The site on the DUF995 domain-containing protein from the Rhizobium/Agrobacterium group posed a mixed chemical problem. It set hydrophobic side chains beside backbone groups and polar loops, so a binder had to cover greasy surface while replacing the hydrogen bonds of any water it displaced.

Target sequence: MFKHSTFAPLIAVALFCLPAGAQAESFKSLTGQGYAVGPLAKNKAGIWGWTFMKSGTRYFCEMKVGVAYSGKEGMIGFTSSGRTISIDRGTYEANIGGPDASLPQYEDLKAGRLRASDVGSCRKQA

Starting nanobody: QVQLVESGGGSVQAGGSLRLSCAASGYTFDDIRYGWFRQAPGKEREGVAALVAGSGTTYYADSVKGRFTVSLDNAKNTVYLQMNSLKPEDTALYYCAATDLKYPDLLAPRNYLYWGQGTQVTVSA

Predicted starting complex, target first:
């Protein structure tokens, strides 16, 4: 009797409400899984970011940084065209109301010494 | 040199409306982003609204959603902030800002390179 087989297995559709864990492929998820972070680079689309690698699997994670300190007195901006620009630190800090200690160092970004706040979306690479 | 000059500030009673203008000049890049910011005495500067010039995409702080509208007149290089249903809590010095930095939080001051001098908005109860 097809009543006894009930379409309860079809209710398994609910089991494929994909968990929000698709976002767990974030910076924290990949580093927690032991992915190694490569140097800062632009991908083929001209987007700054880092390749995260583990055992032949690669993700590209986009940089979520508009401005960074560079050395003791410098600042670097990352433009929408994919260029870097020098920013006058005194003018910048006057305009935003003072120094912003939360900004990263460019040297850390280049070396892949990242914080979660530096990193945007991560996408698995083919 | 990028220059931004705000105008249109003033005094209004609660429930009223004002339109702020920001005349922009001296830039040569197509993917500029504009932001409106405000600062009340003793408080940190906060983002109010932002606009991506190329796409026309807009962003709003939760406190102003549905009341404020940002827009751009490309022919005049002028950004507007239409402020409706004003509340005393909207009283502040309002700044226009612009940036060409990629991946900014468009409501965070740290991502904006160019700033106007501000225009005062005062909303009385």
């Amino acid at each position: 009797m097809f009543k006894h087989s009930t379409f309860a297995p079809l209710i398994a559709v609910a089991l494929f409400c994909l968990p929000a864990g698709a976002q767990a492929e974030s910076f924290k998820s990949l580093t927690g899984q032991g992915y190694a972070v490569g140097p800062l680079a632009k991908n083929k689309a001209g987007i700054w970011g880092w390749t995260f690698m583990k055992s032949g699997t690669r993700y590209f994670c986009e940089m979520k940084v508009g401005v960074a300190y560079s050395g003791k007195e410098g600042m670097i901006g990352f433009t929408s065209s994919g260029r870097t620009i020098s920013i006058d630190r005194g003018t910048y800090e006057a305009n935003i109301g003072g120094p912003d200690a939360s900004l990263p160092q460019y040297e850390d970004l280049k070396a892949g010494r990242l914080r979660a706040s530096d990193v945007g979306s991560c996408r698995k690479q083919a | 040199q990028v220059q931004l000059v705000e105008s249109g500030g003033g005094s209004v009673q609660a429930g009223g409306s004002l339109r702020l203008s920001c005349a922009a000049s001296g830039y040569t890049f197509d993917d500029i982003r504009y932001g409106w910011f405000r600062q009340a005495p003793g408080k940190e500067r906060e983002g109010v609204a932002a606009l991506v010039a190329g796409s026309g995409t807009t962003y709003y702080a939760d406190s102003v959603k549905g009341r404020f509208t940002v827009s751009l007149d490309n022919a005049k290089n002028t950004v507007y902030l239409q402020m409706n249903s004003l509340k005393p809590e909207d009283t502040a010095l309002y700044y226009c800002a612009a940036t060409d930095l990629k991946y900014p939080d468009l409501l965070a001051p740290r991502n904006y390179l160019y700033w106007g001098q501000g225009t005062q908005v005062t909303v009385s109860a």

All structures and changes in binding described here were computed, and none was measured. Numbering is sequential along each chain, not by an antibody scheme.

Initially, the binder's CDR3 made most of the contacts. Its Asp100, Lys102 and Arg110 formed backbone hydrogen bonds with target Ser80, Phe78 and Tyr92, while its Leu101 and Leu113 lay against target strands. Binder Asp31 in CDR1 met target Ser80, and framework Arg45 and Trp115 met target Asn95.

## Design 1

The binder mutations Asp31Asn/Leu101Ser/Arg110Tyr scored far below the start. The original residues had touched target Ser80, the patch around Val67, and Leu103, respectively. The variant could not be placed reliably, leaving its contacts unknown.

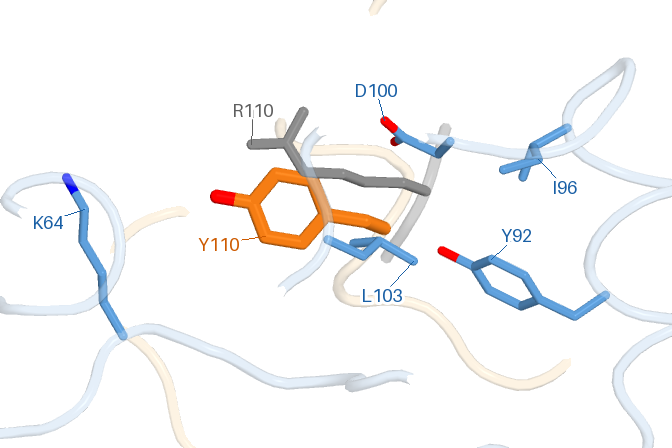
Arg110Tyr is shown with the old side chain gray, the new one orange, and target Lys64, Tyr92, Ile96, Asp100 and Leu103 blue. Only one of the repeated predictions is pictured each time, with dashes for its possible hydrogen bonds; the discussion ignores those that don't recur across predictions.

## Design 2

Arg110Phe made the starting nanobody less likely to bind, by the model. Phenylalanine kept the backbone bond to target Tyr92 and traded contact with Leu103 for Tyr92 and Ile96, while binder Asp100 gained a salt bridge to target Arg83. These gains did not explain the decline, though a ring may have suited the nearby polar loop less well than arginine.

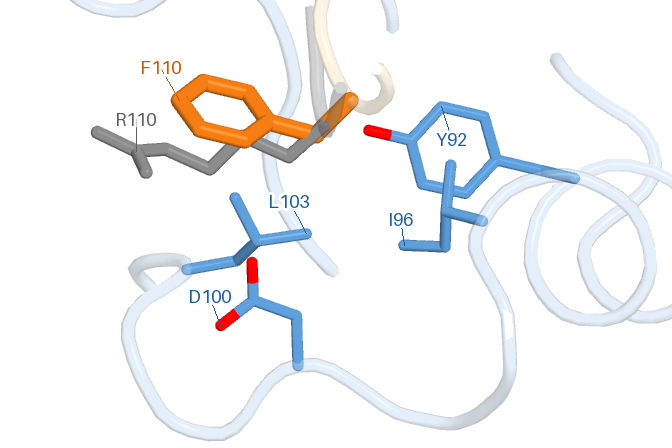
Arg110Phe is shown with target Tyr92, Ile96, Asp100 and Leu103.

## Design 3

Leu113Met scored below the start. Methionine retained leucine's contact with target Ile87 and reached Ile85, and binder Arg110 gained bonds to target Asp100 and Ser102. The contacts offered no reason for the loss; ordering a more flexible side chain may have carried a cost.

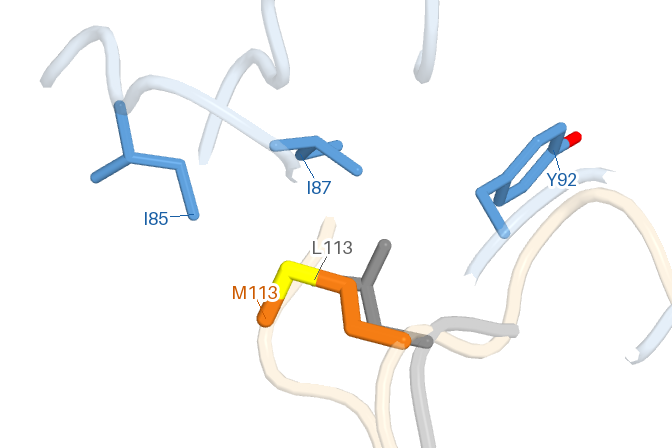
Leu113Met appears beside target Ile85, Ile87 and Tyr92.

## Design 4

Leu101His/Lys102Leu/Asn111Ser was expected to hurt relative to the start. Leu101 had covered target Gly66, Val67, Gly77 and Phe78, whereas the more polar histidine reached only Gly66. Binder position 102 lost its backbone bond to target Phe78, and 111 its glancing contacts. The pose shifted, adding contacts at target Thr79 and Asn95 but breaking binder Asp31's bond to Ser80, probably a poor exchange overall.

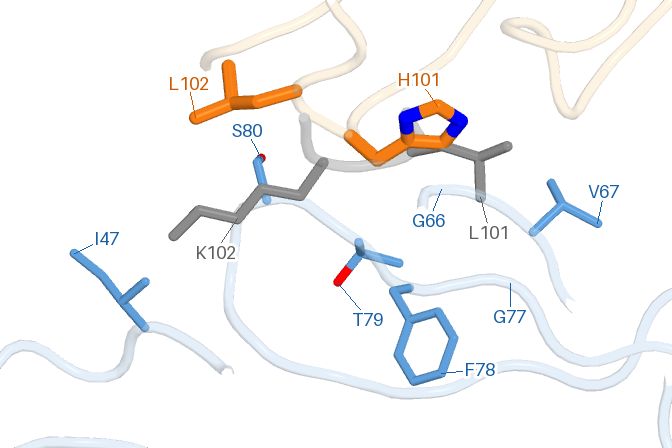
Leu101His/Lys102Leu is drawn with target Gly66, Val67 and Gly77 through Ser80.

## Design 5

Asp100Asn scored above the start and became the running best. Both residues made the same backbone-to-backbone hydrogen bond with target Ser80, so the contacts did not explain the gain. Asparagine has nearly the same shape without the charge, and may have been cheaper to withdraw from water.

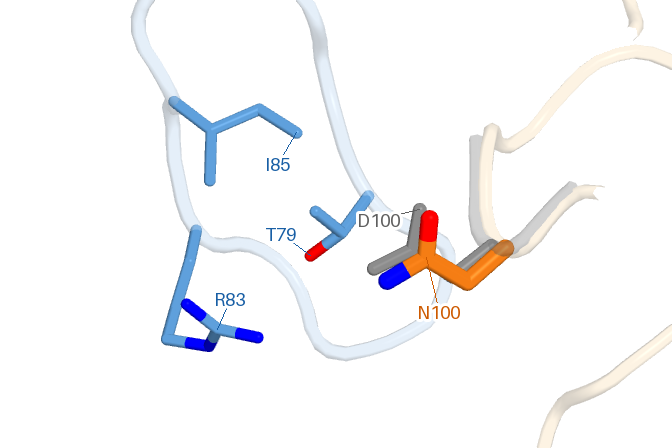
Binder Asp100Asn appears with target Thr79, Arg83 and Ile85.

## Design 6

Adding Asp31Asn/Tyr103Asn/Tyr112Glu to design 5 made it far less likely to bind, by the model. Binder Asp31 had bonded to target Ser80, Tyr103 had rested on target Lys64 and Val65, and Tyr112 had grazed target Tyr92. No trustworthy pose emerged, and the loss of two aromatic rings was only one possible cause.

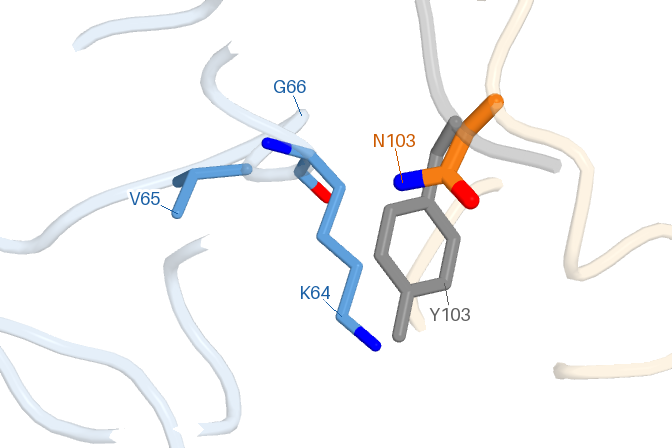
Tyr103Asn, laid onto the earlier pose, is shown with target Lys64, Val65 and Gly66.

## Design 7

Asp31Tyr/Asn100Ser/Leu101Ile/Arg110Glu scored far below the running best. In design 5, binder Arg110 formed a salt bridge with target Asp100 and a hydrogen bond with Ser102, so glutamate could have put like charges together. With the variant's placement uncertain and three other contact residues altered, that remained a conjecture.

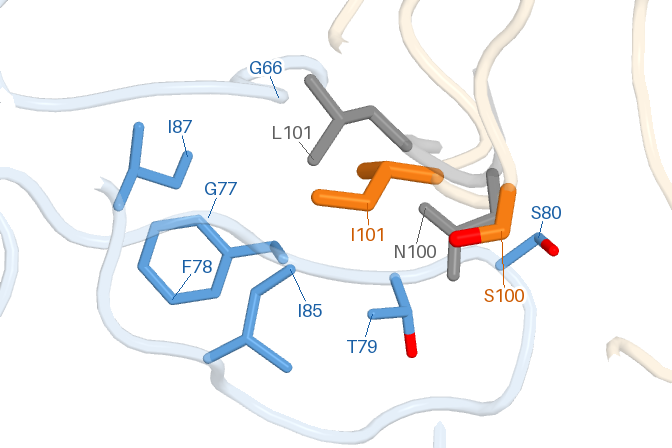
Leu101Ile/Asn100Ser is overlaid on the earlier pose near target Gly66, Gly77 through Ser80, Ile85 and Ile87.

## Design 8

Tyr112Arg was expected to hurt design 5. Old and new side chains both only brushed target Tyr92, leaving the result unexplained by contacts. The tyrosine may have helped support CDR3 itself.

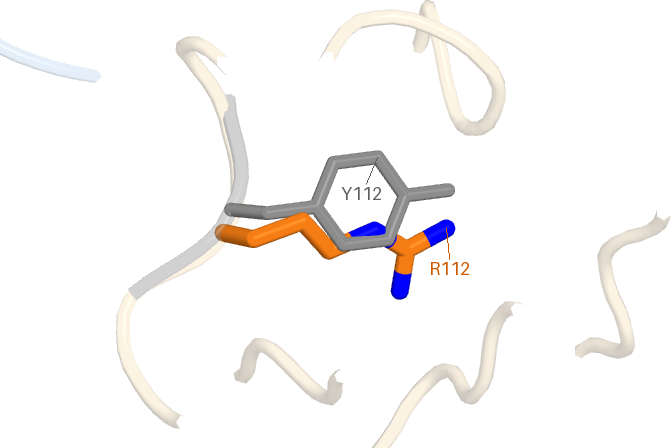
Tyr112Arg is shown with no target residue close enough to draw.

## Design 9

With Lys102Tyr/Tyr112Phe/Leu113Gln, the binder scored far below the running best. Tyr102 kept the backbone bond to target Phe78 and spread beyond Ser80 onto Ile47, Met63, Phe78 and Thr79. Binder position 112 stayed peripheral, but Gln113 only skimmed target Ile87, where leucine had packed. Losing that hydrophobic contact plausibly outweighed the new surface, although no mutation was isolated.

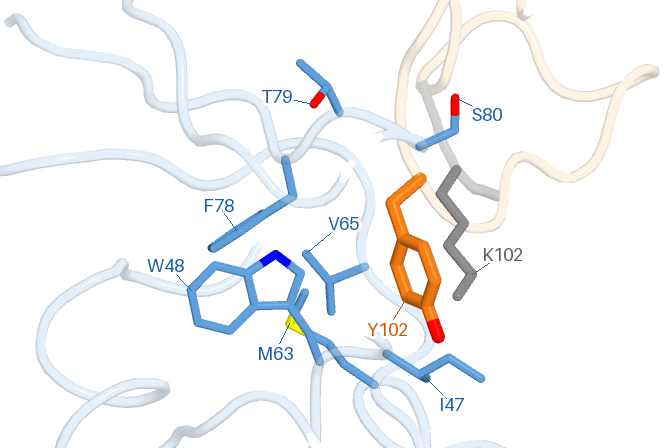
Lys102Tyr appears among target Ile47, Met63, Phe78, Thr79 and Ser80.

## Design 10

Leu101Phe left the binder far less likely to bind than design 5, by the model. The ring retained contacts with target Gly66, Val67 and Gly77 and added Ile85 and Ile87. Touching more did not mean fitting better: glycines let a partner approach the backbone closely, and a bulky, rigid ring may have disturbed that approach.

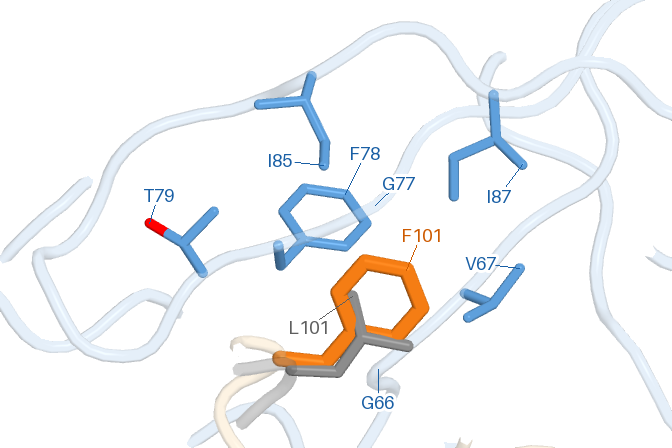
Leu101Phe is drawn against target Gly66, Val67, Gly77, Ile85 and Ile87.

## Design 11

Arg110Tyr scored far below the running best. Tyrosine preserved the backbone bond to target Tyr92 and leaned on Leu103, but gave up the salt bridge to target Asp100 and the hydrogen bond to Ser102. Together with design 2, this suggested that the acidic loop favored a long, positive side chain over an aromatic one.

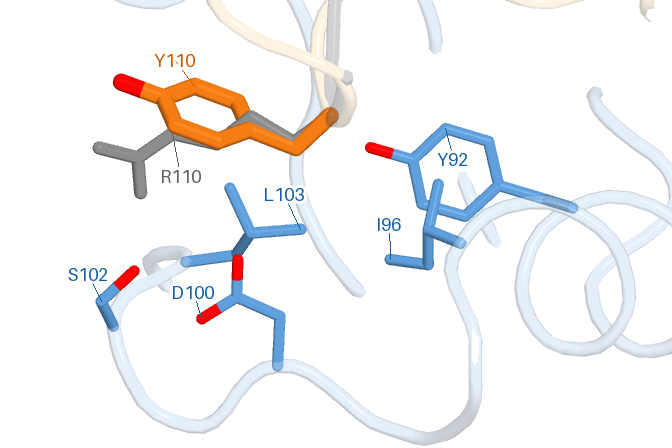
Arg110Tyr appears with target Tyr92, Ile96, Asp100, Ser102 and Leu103.

## Design 12

Leu101Tyr/Tyr103Asn/Pro109Phe was expected to hurt design 5 severely. The replaced residues had lain on the target's Val67 patch, against Lys64 and Val65, and just within reach of Ile96, respectively. No dependable pose was found. Design 10 made the ring at binder position 101 a suspect, without clearing the other mutations.

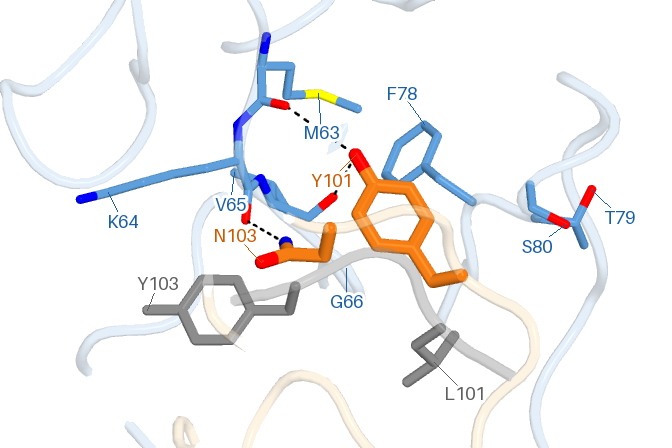
Leu101Tyr/Tyr103Asn is shown near target Met63 through Gly66 and Phe78 through Ser80.

## Design 13

Lys102Ala/Tyr103Phe/Pro104Gly/Ala108Lys scored above design 5, and all four mutations were carried forward. Ala102 gave up lysine's packing against target Ser80 but kept the backbone bond to Phe78, which requires no long side chain. Phe103 added target Met63 to Lys64 and Val65, and binder Pro109 settled against target Ile96. Binder positions 104 and 108 made no lasting contact before or after, but might have influenced loop shape. Credit belonged to the set.

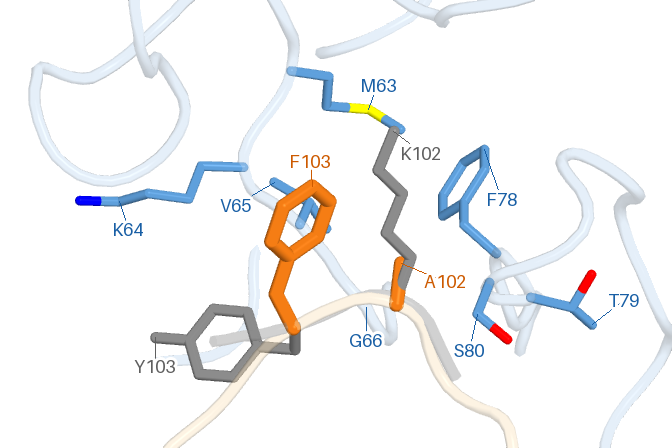
Tyr103Phe/Lys102Ala is shown near target Met63 through Gly66 and Phe78 through Ser80.

## Design 14

Gly54Thr scored level with design 13 and was not kept. Neither residue at this CDR2 position engaged the target steadily, which probably explained the indifference.

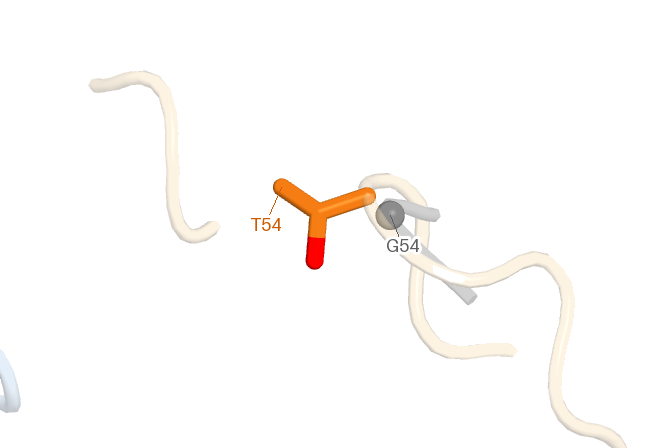
Gly54Thr appears with no target residue near enough to draw.

## Design 15

Ile32Val left the binder about as likely to bind, by the model, and design 13 remained the running best. This CDR1 side chain lost one carbon and had no persistent target contact in either form.

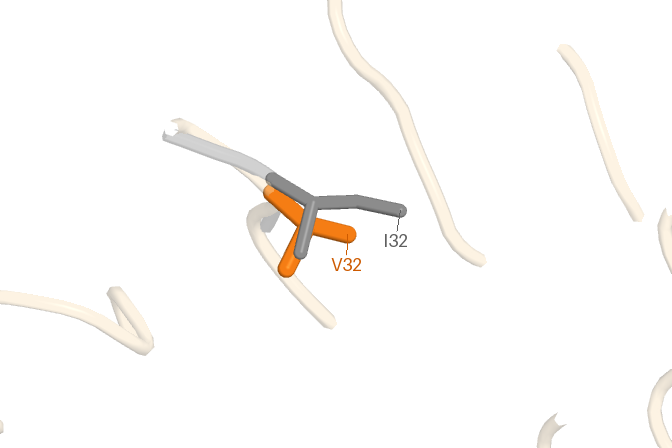
Ile32Val is shown with no target residue in drawing range.

## Design 16

Phe103Asp was expected neither to help nor to hurt design 13, and was not adopted. Packing against target Met63, Lys64 and Val65 dwindled to faint contact with Lys64 through Gly66. Binder Arg110 lost its salt bridge but met target Leu103, while binder Ala102 gained packing against target Phe78. Those gains may have compensated; neither the ring nor the salt bridge appeared indispensable here.

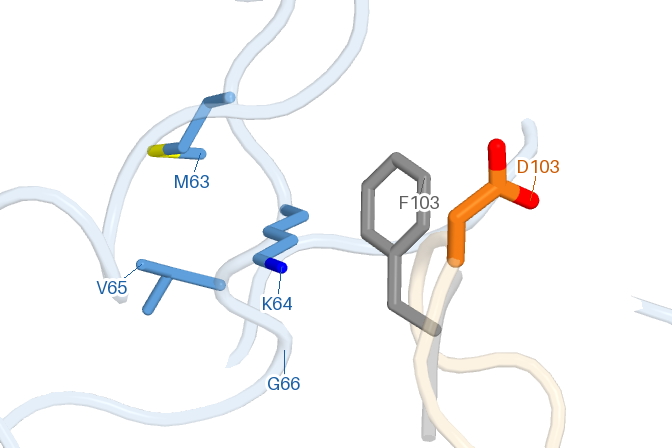
Phe103Asp is drawn beside target Met63, Lys64, Val65 and Gly66.

## Design 17

Tyr34Phe/Gly54Thr/Asn111Met was more likely to bind than design 13, by the model, and became the running best. None of these positions held a steady target contact before or after, but binder Leu113 gained packing against target Tyr92, suggesting an indirect adjustment. Gly54Thr had been neutral alone, which pointed to the other two mutations or to the combination.

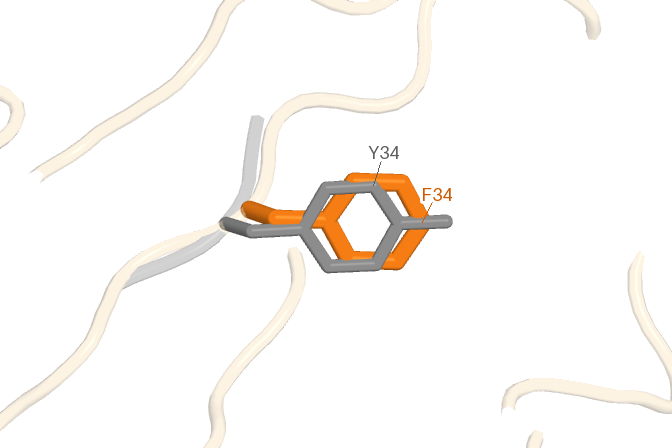
Tyr34Phe appears with no target residue close enough to include.

## Design 18

Arg33Val/Asn100Trp/Leu113Pro scored far below design 17. Binder Arg33 and Asn100 had both hydrogen-bonded to target Ser80; valine lost contact, and tryptophan lay on target Thr79 and Ile85 instead. Proline surrendered leucine's packing against target Ile87 and Tyr92. Binder Asp31 moved from target Ser80 to Ser81 and Arg83, and binder Arg45 lost its bond to target Asn95. Dismantling both polar and hydrophobic contacts probably accounted for the drop.

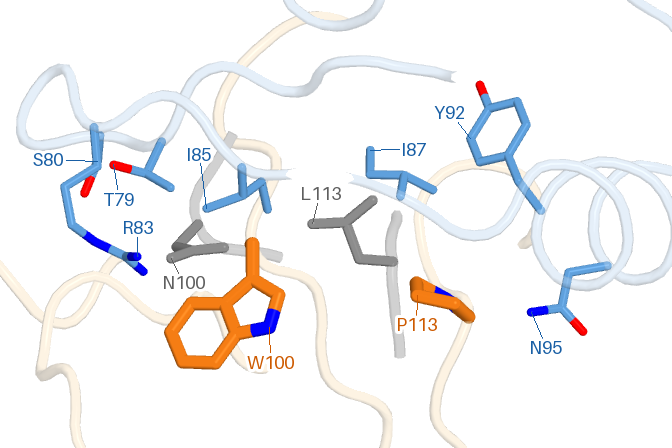
Asn100Trp/Leu113Pro is shown with target Thr79, Ser80, Ile85, Ile87, Tyr92 and Asn95.

## What the predictions favored

Design 17 was the best overall and scored far above the start, with a confidently predicted interface. It carried Tyr34Phe/Gly54Thr/Asp100Asn/Lys102Ala/Tyr103Phe/Pro104Gly/Ala108Lys/Asn111Met.

Final sequence: QVQLVESGGGSVQAGGSLRLSCAASGYTFDDIRFGWFRQAPGKEREGVAALVATSGTTYYADSVKGRFTVSLDNAKNTVYLQMNSLKPEDTALYYCAATNLAFGDLLKPRMYLYWGQGTQVTVSA

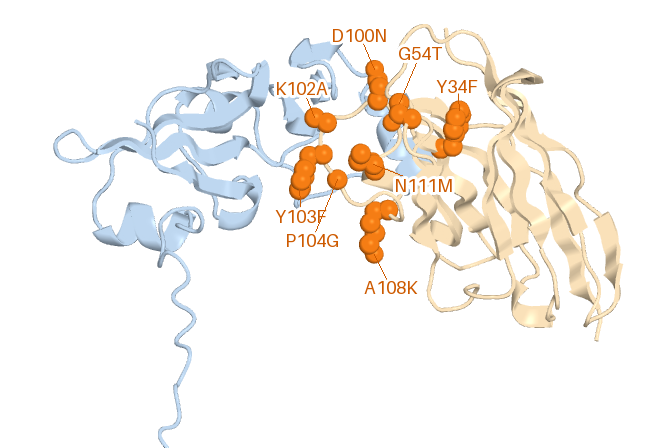
The whole final complex shows the target in pale blue, the binder in pale orange, and side chains that differ from the start as orange spheres.

The predictions favored a CDR3 whose backbone paired with target Ser80 and Phe78 through binder positions 100 and 102. Neutral asparagine was preferred to aspartate at 100, and alanine sufficed at 102. Binder Asp31 and Arg33 added hydrogen bonds to target Ser80, while framework Arg45 and Trp115 held target Asn95.

Around that core, the model preferred leucine at binder 101, against target Val67 and Gly77, and at binder 113, against target Ile87 and Tyr92. It favored arginine at binder 110, facing target Asp100 and Ser102. Binder 103 was more permissive, accepting phenylalanine or aspartate.

The predictions argued against aromatic rings at binder 101 and 110, methionine at 113 and arginine at 112. Less certainly, since the mutations came in groups, they also disfavored polar replacements for either leucine and disruption of the bonds to target Ser80. Larger side chains that reached more of the target repeatedly appeared in lower-scoring designs, whereas every predicted improvement preserved both leucines and Arg110.